Nanobody designs against a bacterial DUF5615 domain-containing protein

Target sequence: MKPRFLLDENVSLNVQTQLKRLGNEIVVLAVGDPDAPSKGTQDPEILLWLEANDFILVTENRRTMPDHLTRHYEEGHFVPGILWIRPRTSLGRIVETLFQLWLSSEHEQFLHRNEFIP

Starting nanobody (VHH) sequence: QVQLQESGGGLVQPGGSLRLSCAASGFTFSKAEMSWVRQAPGEGREWVSSIMPIRNKTFYAKSVKGRFTIARDNVKNTLYLLMDSLKSDDTAVYYCAKVVRYVYGAEYSWGQGTQVTVSS

Here is the predicted structure of the unmutated complex.
Amino acid sequence: MKPRFLLDENVSLNVQTQLKRLGNEIVVLAVGDPDAPSKGTQDPEILLWLEANDFILVTENRRTMPDHLTRHYEEGHFVPGILWIRPRTSLGRIVETLFQLWLSSEHEQFLHRNEFIP
Amino acid sequence: QVQLQESGGGLVQPGGSLRLSCAASGFTFSKAEMSWVRQAPGEGREWVSSIMPIRNKTFYAKSVKGRFTIARDNVKNTLYLLMDSLKSDDTAVYYCAKVVRYVYGAEYSWGQGTQVTVSS
């Protein structure tokens, strides 16, 4: 199964648009989309949603999520994967990196790869 | 303190079956994410399968999906890998691993490994 991405609320929607132009079969949702968590959804609920729906989170903000993720793991939960966008990463580099990961990887491989991108 | 001991490896013909076991101690097994990882001669380690403590959710690498089954016994503190329809490409040392996830990565505690050899 190819990687399925959820873009966090603060990630530019142009990332979603440009990924879909590179491959219309690419599954990429953004917080606020009809089939995704609503805008303003709290971090613990986002993590549970990722687990239940089998999505890899792409996020820019590392301020609040780390403590919630630690708690999520302590309770025996998991996430399919998290990709942490490094500060000052251009939109073009984000899109290129996600596309290369999608080309080169299976979704299940991200279970072990909570990592920074690019 | 974490101790993992694999067993059940051996020589088997293509199409054969094996069951690997991993005896675990030094941690609360029922609350741990566990994985099997293999290493073929001259290659890096390749993730094979994982099992979560919550709902025993299982994950498999594409190369083994449909042929291998991961299972855990929380009473005996033992992880299993049931291997069917074995191919020569499955020849490797198989490692049991306890996985601790961090915000930016994971830490693995490894066993010593058990050799699986598939040859005609």
């Amino acid at each position: 199964m190819k990687p399925r991405f959820l873009l966090d609320e603060n990630v530019s929607l142009n990332v979603q648009t440009q990924l879909k132009r590179l491959g219309n079969e690419i599954v990429v949702l953004a917080v606020g989309d009809p089939d995704a968590p609503s805008k303003g959804t709290q971090d613990p609920e986002i993590l549970l949603w990722l687990e239940a729906n089998d999505f890899i989170l792409v996020t820019e903000n590392r301020r609040t999520m780390p403590d919630h993720l630690t708690r999520h793991y302590e309770e025996g939960h998991f996430v399919p994967g998290i990709l942490w966008i490094r500060p000052r990463t251009s939109l073009g580099r984000i899109v290129e990196t996600l596309f290369q990961l999608w080309l080169s990887s299976e979704h299940e491989q991200f279970l072990h790869r909570n990592e920074f991108i690019p | 303190q974490v101790q993992l001991q694999e067993s059940g490896g051996g020589l088997v013909q293509p199409g054969g079956s094996l069951r690997l076991s991993c005896a675990a101690s030094g941690f609360t097994f029922s609350k741990a994410e566990m994985s099997w990882v293999r290493q073929a001669p001259g290659e890096g380690r390749e993730w094979v399968s994982s099992i979560m403590p919550i709902r025993n959710k299982t994950f498999y690498a594409k190369s083994v999906k449909g042929r291998f089954t991961i299972a855990r016994d929380n009473v005996k503190n033992t992880l299993y890998l049931l291997m069917d329809s074995l191919k020569s490409d499955d020849t490797a040392v198989y490692y049991c691993a306890k996985v601790v996830r961090y915000v930016y990565g994971a830490e693995y505690s490894w066993g010593q490994g058990t050799q699986v050899t598939v040859s005609s």

The binder's CDR2 loop lies against target Gly76, His77, Phe78 and Leu111, while CDR3 reaches across target Pro66, Tyr73, Trp84 and Phe116. Both loops and the framework hydrogen-bond to target His112. Residues are numbered sequentially along each chain, without an antibody numbering scheme.

All structures and effects are computed rather than measured, each effect coming from a comparison of predicted interfaces. Every mutation is made in the baseline, the best binder so far.

Does the design with proline in place of Gly105 hold the target more tightly?

Prediction: Seemingly not; its grip loosens greatly. Gly105 in CDR3 only grazes target Asn114, yet the proline design cannot be placed confidently on the target. The loop may need a backbone shape that proline forbids.

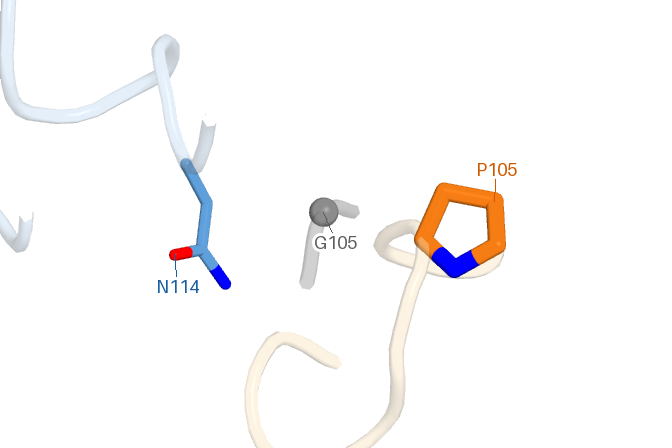
Proline (orange) in place of Gly105 (gray), with target Asn114 (blue). Throughout, dashed lines are the polar contacts of just the one model drawn; a bond that most other predictions lack is treated as absent in the text.

Is binding impaired by proline in place of Val103?

Prediction: Not at all; it is enhanced, and this design becomes the baseline. Val103 in CDR3 rests against target Pro66, Leu69 and Trp84. Proline keeps only the Pro66 contact and a backbone hydrogen bond to Trp84, so the gain may come from stiffening the loop in a suitable shape.

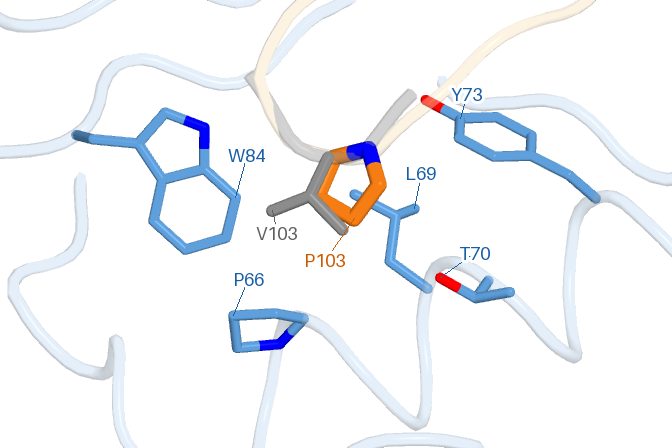
Proline in place of Val103, with target Pro66, Leu69, Thr70, Tyr73 and Trp84.

What impact does valine in place of Met52 have on binding strength?

Prediction: Binding strength is essentially unaffected, and methionine stays. The shorter CDR2 side chain loses target Leu111 but still meets Phe78, which appears to be enough.

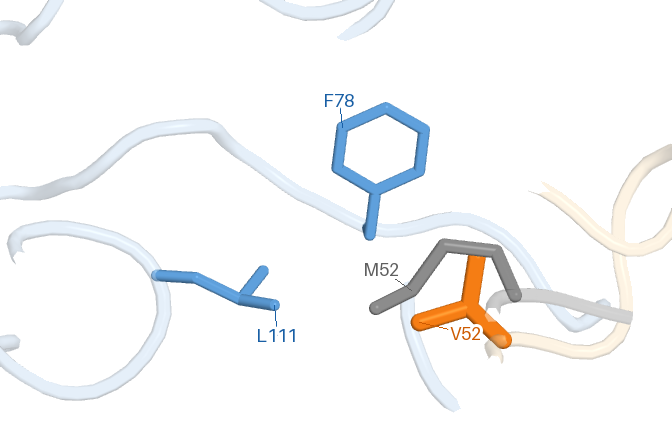
Valine in place of Met52, with target Phe78 and Leu111.

How does predicted affinity change with histidine in place of Arg101?

Prediction: It rises, and the mutation joins the baseline. Arginine in CDR3 touches target Tyr73 and Leu111 and hydrogen-bonds to His112 and the Leu111 backbone. Histidine gives up those bonds and lies against Tyr73 and His112, while binder Glu33 replaces Trp47 as a hydrogen-bond partner of target His112. A compact ring may suit these aromatic neighbours.

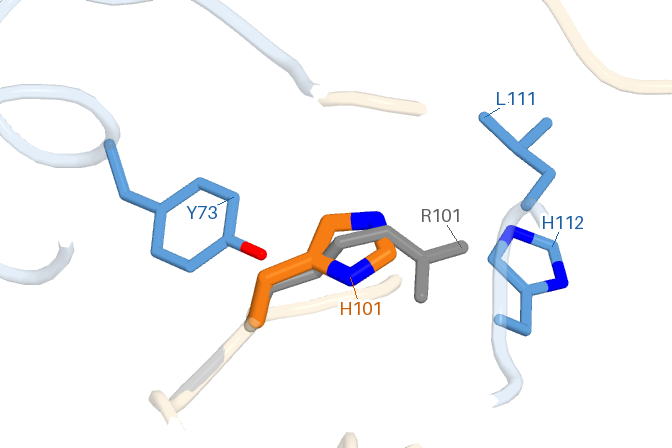
Histidine in place of Arg101, with target Tyr73, Leu111 and His112.

Proline in place of Tyr104 would impair recognition of the target. True?

Prediction: True, and severely. Tyr104 in CDR3 lies against target Trp84 and Phe116, and with proline no reliable binding arrangement emerges. Lost aromatic packing, a strained backbone or both could be responsible.

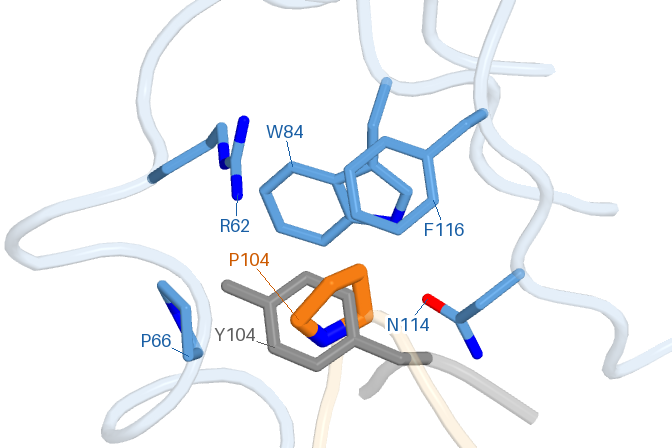
Proline in place of Tyr104, with target Arg62, Pro66, Trp84, Asn114 and Phe116.

Does arginine in place of Lys57 give a tighter hold?

Prediction: Seemingly not; the grip stays similar, and lysine remains. Both CDR2 side chains lean on target Phe78. Arginine adds a salt bridge to target Asp54, perhaps offset by the cost of drawing charges out of water.

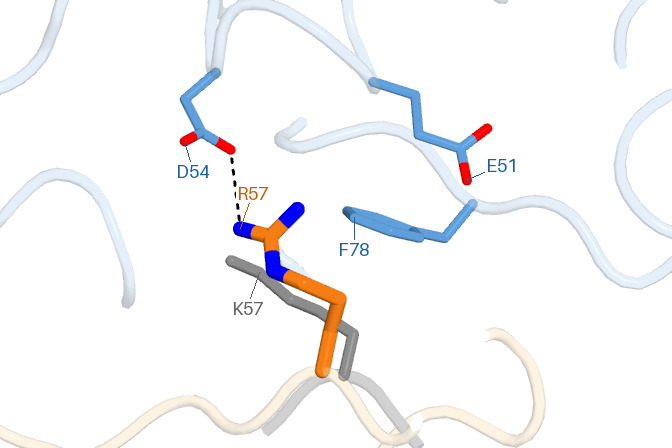
Arginine in place of Lys57, with target Glu51, Asp54 and Phe78.

Is binding impaired by asparagine in place of Arg55?

Prediction: No, it is preserved, and the baseline stands. Neither residue at this CDR2 position keeps a stable target contact here. Binder Trp47 stops packing against target His112, at no evident cost.

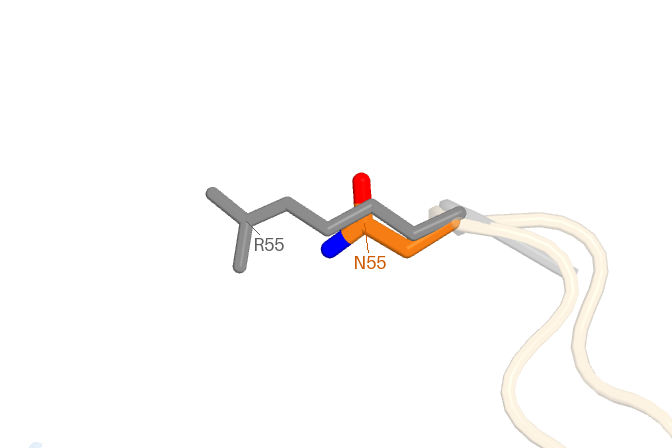
Asparagine in place of Arg55, with no target residue near enough to draw.

What does glutamine in place of His101 do to binding strength?

Prediction: It is about the same, so histidine stays. Glutamine keeps the contacts with target Tyr73 and His112 and adds a hydrogen bond to the Leu111 backbone, while binder Trp47 loses its His112 packing. Moderate size and polarity may therefore matter more than a ring.

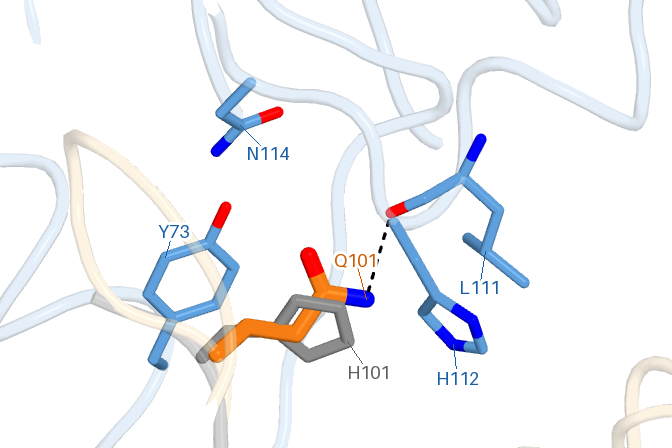
Glutamine in place of His101, with target Tyr73, Leu111, His112 and Asn114.

What happens to predicted affinity with aspartate in place of Ile54?

Prediction: It holds steady, and isoleucine is retained. Aspartate loses this CDR2 residue's contacts with target Gly76 and His77, and binder Trp47 slips off target His112. These contacts appear dispensable.

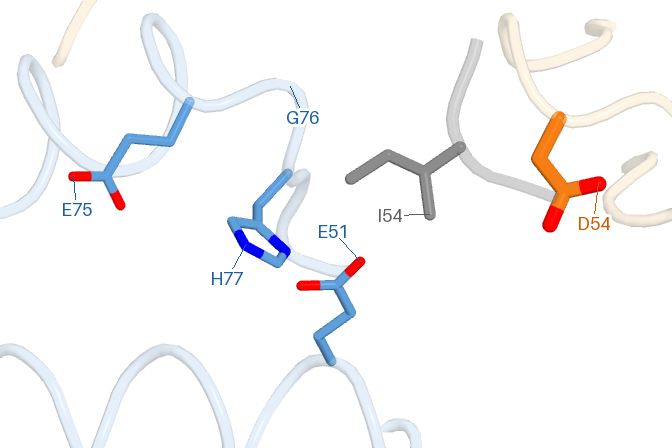
Aspartate in place of Ile54, with target Glu51, Glu75, Gly76 and His77.

Alanine in place of Glu33 would impair recognition. True?

Prediction: Not true; recognition improves greatly, giving a new baseline. Glu33 in CDR1 hydrogen-bonds to target His112, whereas alanine makes no lasting contact. Binder Ser35 and His101 now bond to His112, and His101 also to the target Leu111 backbone, though binder Trp47 loses its His112 packing. Removing a charged group that is costly to bury may let the neighbours settle more favorably.

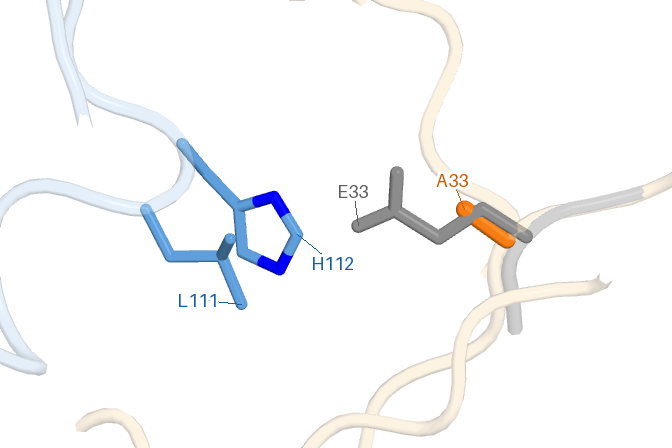
Alanine in place of Glu33, with target Leu111 and His112.

Does the design with arginine in place of Tyr102 hold on more tightly?

Prediction: Seemingly not; its grip stays similar, and tyrosine remains. This CDR3 position bonds to target Asn114 through its backbone, as arginine still does. Binder Tyr104 and Ala106 gain contacts with target Pro66 and His112 respectively, while His101 loses its bond to target Leu111.

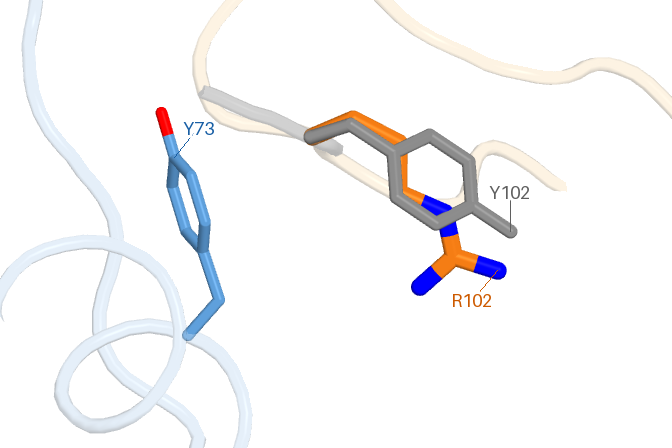
Arginine in place of Tyr102, with target Tyr73.

Is binding impaired by valine in place of Pro103?

Prediction: Yes, it is impaired, so proline stays. Valine regains packing against target Leu69 and Trp84, but the backbone bond to target Asn114 goes, as does the bond from binder His101 to target Leu111. Loop shape again seems to outweigh extra packing.

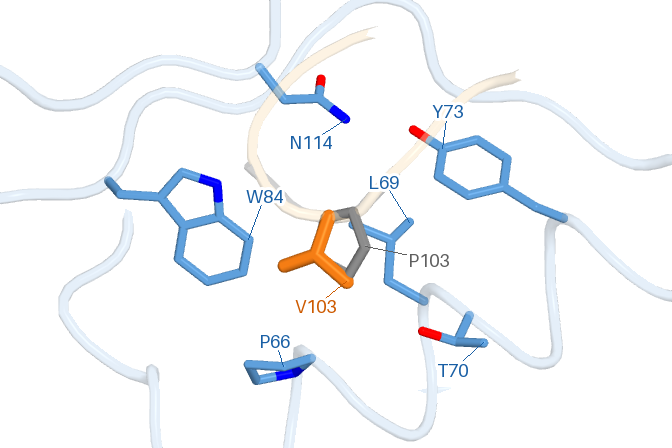
Valine in place of Pro103, with target Pro66, Leu69, Thr70, Tyr73, Trp84 and Asn114.

How does histidine in place of Tyr102 affect binding strength?

Prediction: It is essentially unaffected, and the baseline stands. The backbone bond to target Asn114 survives with the smaller ring, and binder His101 loses its bond to target Leu111 without apparent penalty.

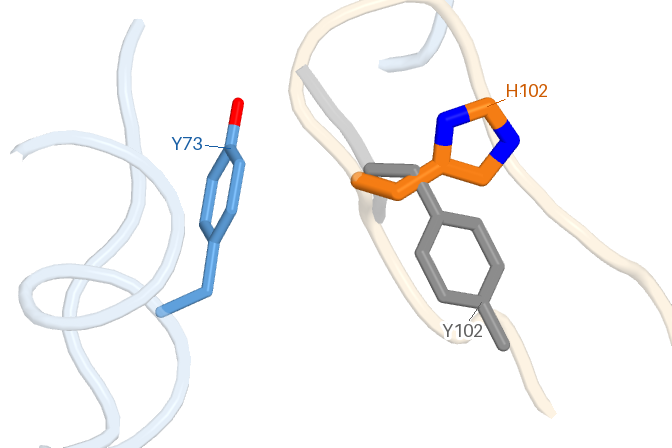
Histidine in place of Tyr102, with target Tyr73.

How does predicted affinity respond to asparagine in place of Arg55 in the present baseline?

Prediction: It holds steady, and arginine stays. Arg55 only brushes target Glu51, so asparagine has little to lose. Contacts from binder Ile54 to target Phe78 and from binder His101 to target Leu111 also lapse.

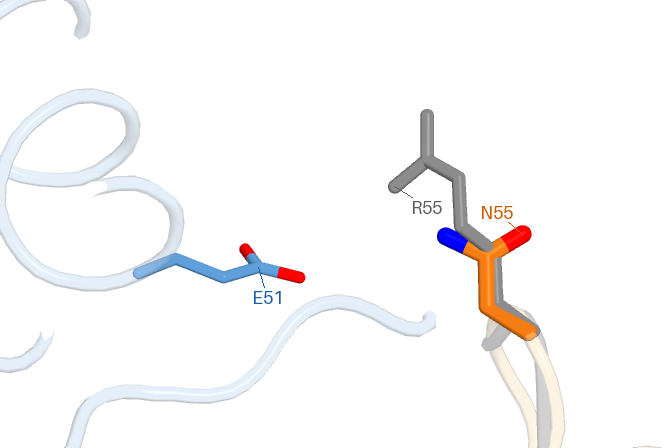
Asparagine in place of Arg55, with target Glu51.

Glycine in place of Tyr108 would impair recognition. True?

Prediction: True, by a wide margin. Tyr108 in CDR3 scarcely meets target His112, yet the glycine design finds no dependable position on the target. That faint contact does not explain the loss; the ring may support the loop's own fold.

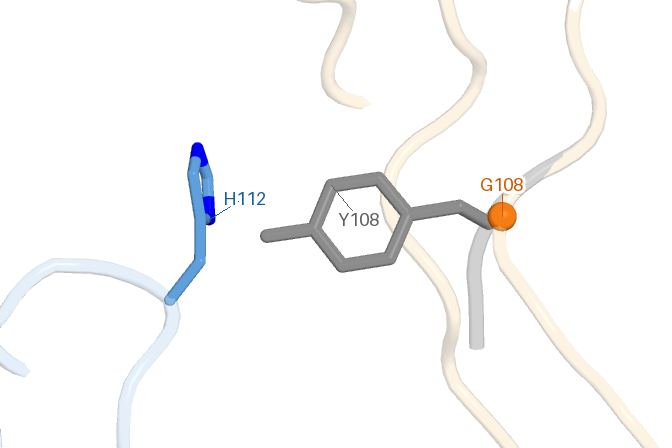
Glycine in place of Tyr108, laid onto the baseline's pose, with target His112.

Does leucine in place of Tyr102 tighten the hold?

Prediction: Seemingly not; the grip stays similar, and tyrosine is kept. The backbone bond to target Asn114 persists, again suggesting that the side chain matters little. Binder Tyr104 gains target Pro66, while binder His101 loses its bond to target Leu111.

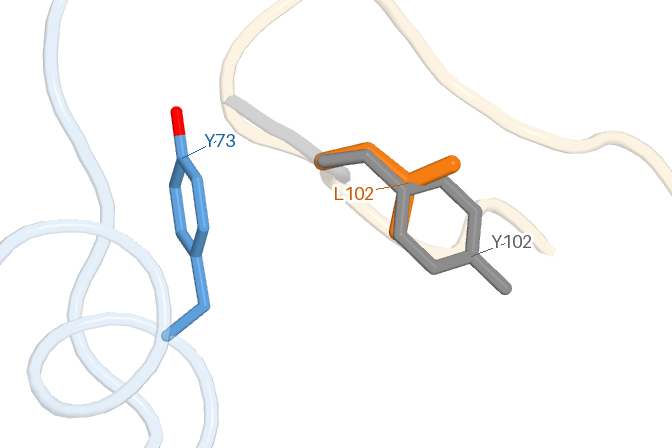
Leucine in place of Tyr102, with target Tyr73.

Is binding impaired by tyrosine in place of His101?

Prediction: Yes, greatly. Tyrosine still touches target Tyr73 and His112 and bonds to His112, but loses the Leu111 backbone bond. Binder Trp47 and Tyr108 gain bonds to His112 as Ser35 loses its own, and binder Ile54 leaves target Phe78. The larger ring may force a poorer fit, though contacts alone do not explain so large a drop.

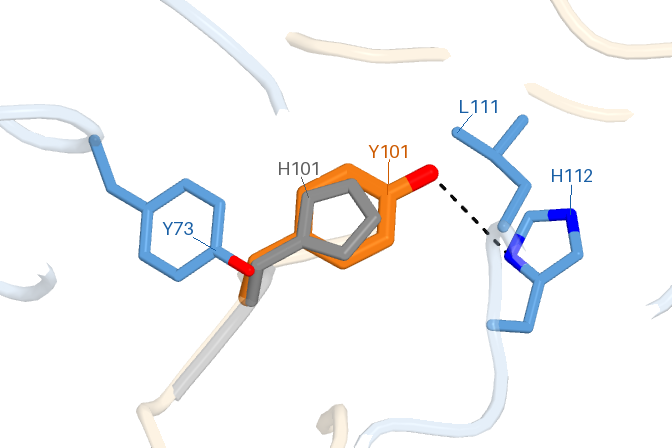
Tyrosine in place of His101, with target Tyr73, Leu111 and His112.

What impact does valine in place of Lys57 have on binding strength?

Prediction: Practically none, so lysine stays. Valine still rests on target Phe78, suggesting that the contact needs no positive charge.

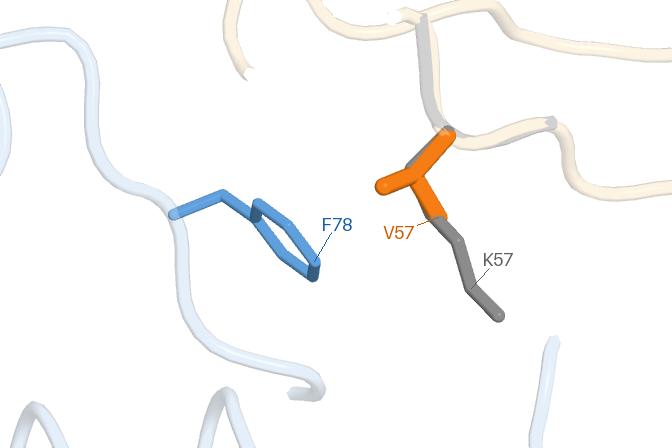
Valine in place of Lys57, with target Phe78.

How does predicted affinity change with methionine in place of Lys57?

Prediction: It holds steady, leaving the baseline unchanged. Methionine also meets target Phe78, probably much as lysine's hydrocarbon stem does.

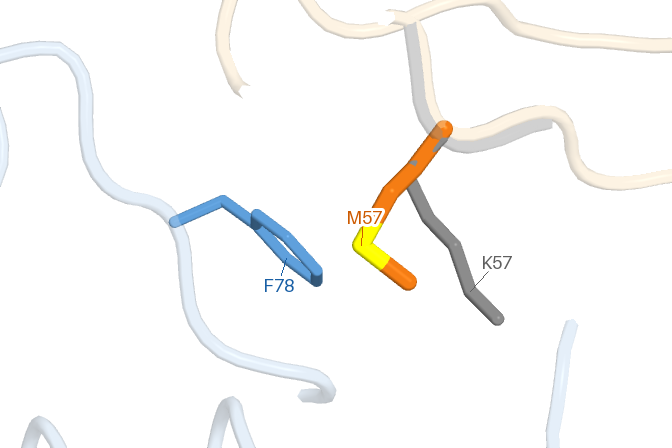
Methionine in place of Lys57, with target Phe78.

The best design overall carries alanine in place of Glu33, histidine in place of Arg101 and proline in place of Val103. It is predicted to bind far better than the start, with a confidently modelled interface.

Its sequence: QVQLQESGGGLVQPGGSLRLSCAASGFTFSKAAMSWVRQAPGEGREWVSSIMPIRNKTFYAKSVKGRFTIARDNVKNTLYLLMDSLKSDDTAVYYCAKVVHYPYGAEYSWGQGTQVTVSS

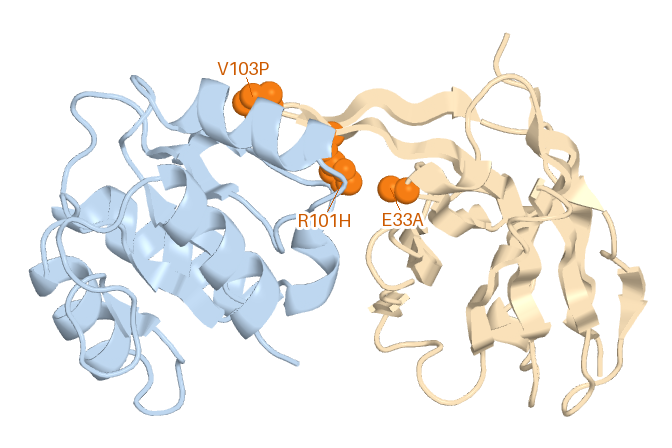
The whole final complex, with the target pale blue, the binder pale orange and side chains that differ from the start as orange spheres.

What does this target want from a binder? The predictions favor compact polar side chains around target His112, supplied by binder Ser35, Ser50 and His101, with a small, uncharged alanine at position 33. Glutamine does about as well at 101, though it is compared only while Glu33 is present. In CDR3 they favor proline at 103, backbone hydrogen bonds to target Trp84 and Asn114, and aromatic Tyr104 against target Trp84 and Phe116.

In CDR2, binder Met52, Ile54, Lys57 and Phe59 offer nonpolar surface to target Phe78. Binder positions 52, 54, 55, 57 and 102 tolerate the substitutions tried, without gain. The predictions argue against glutamate at 33, arginine or especially tyrosine at 101, valine at 103, proline at 104 or 105, and glycine at 108.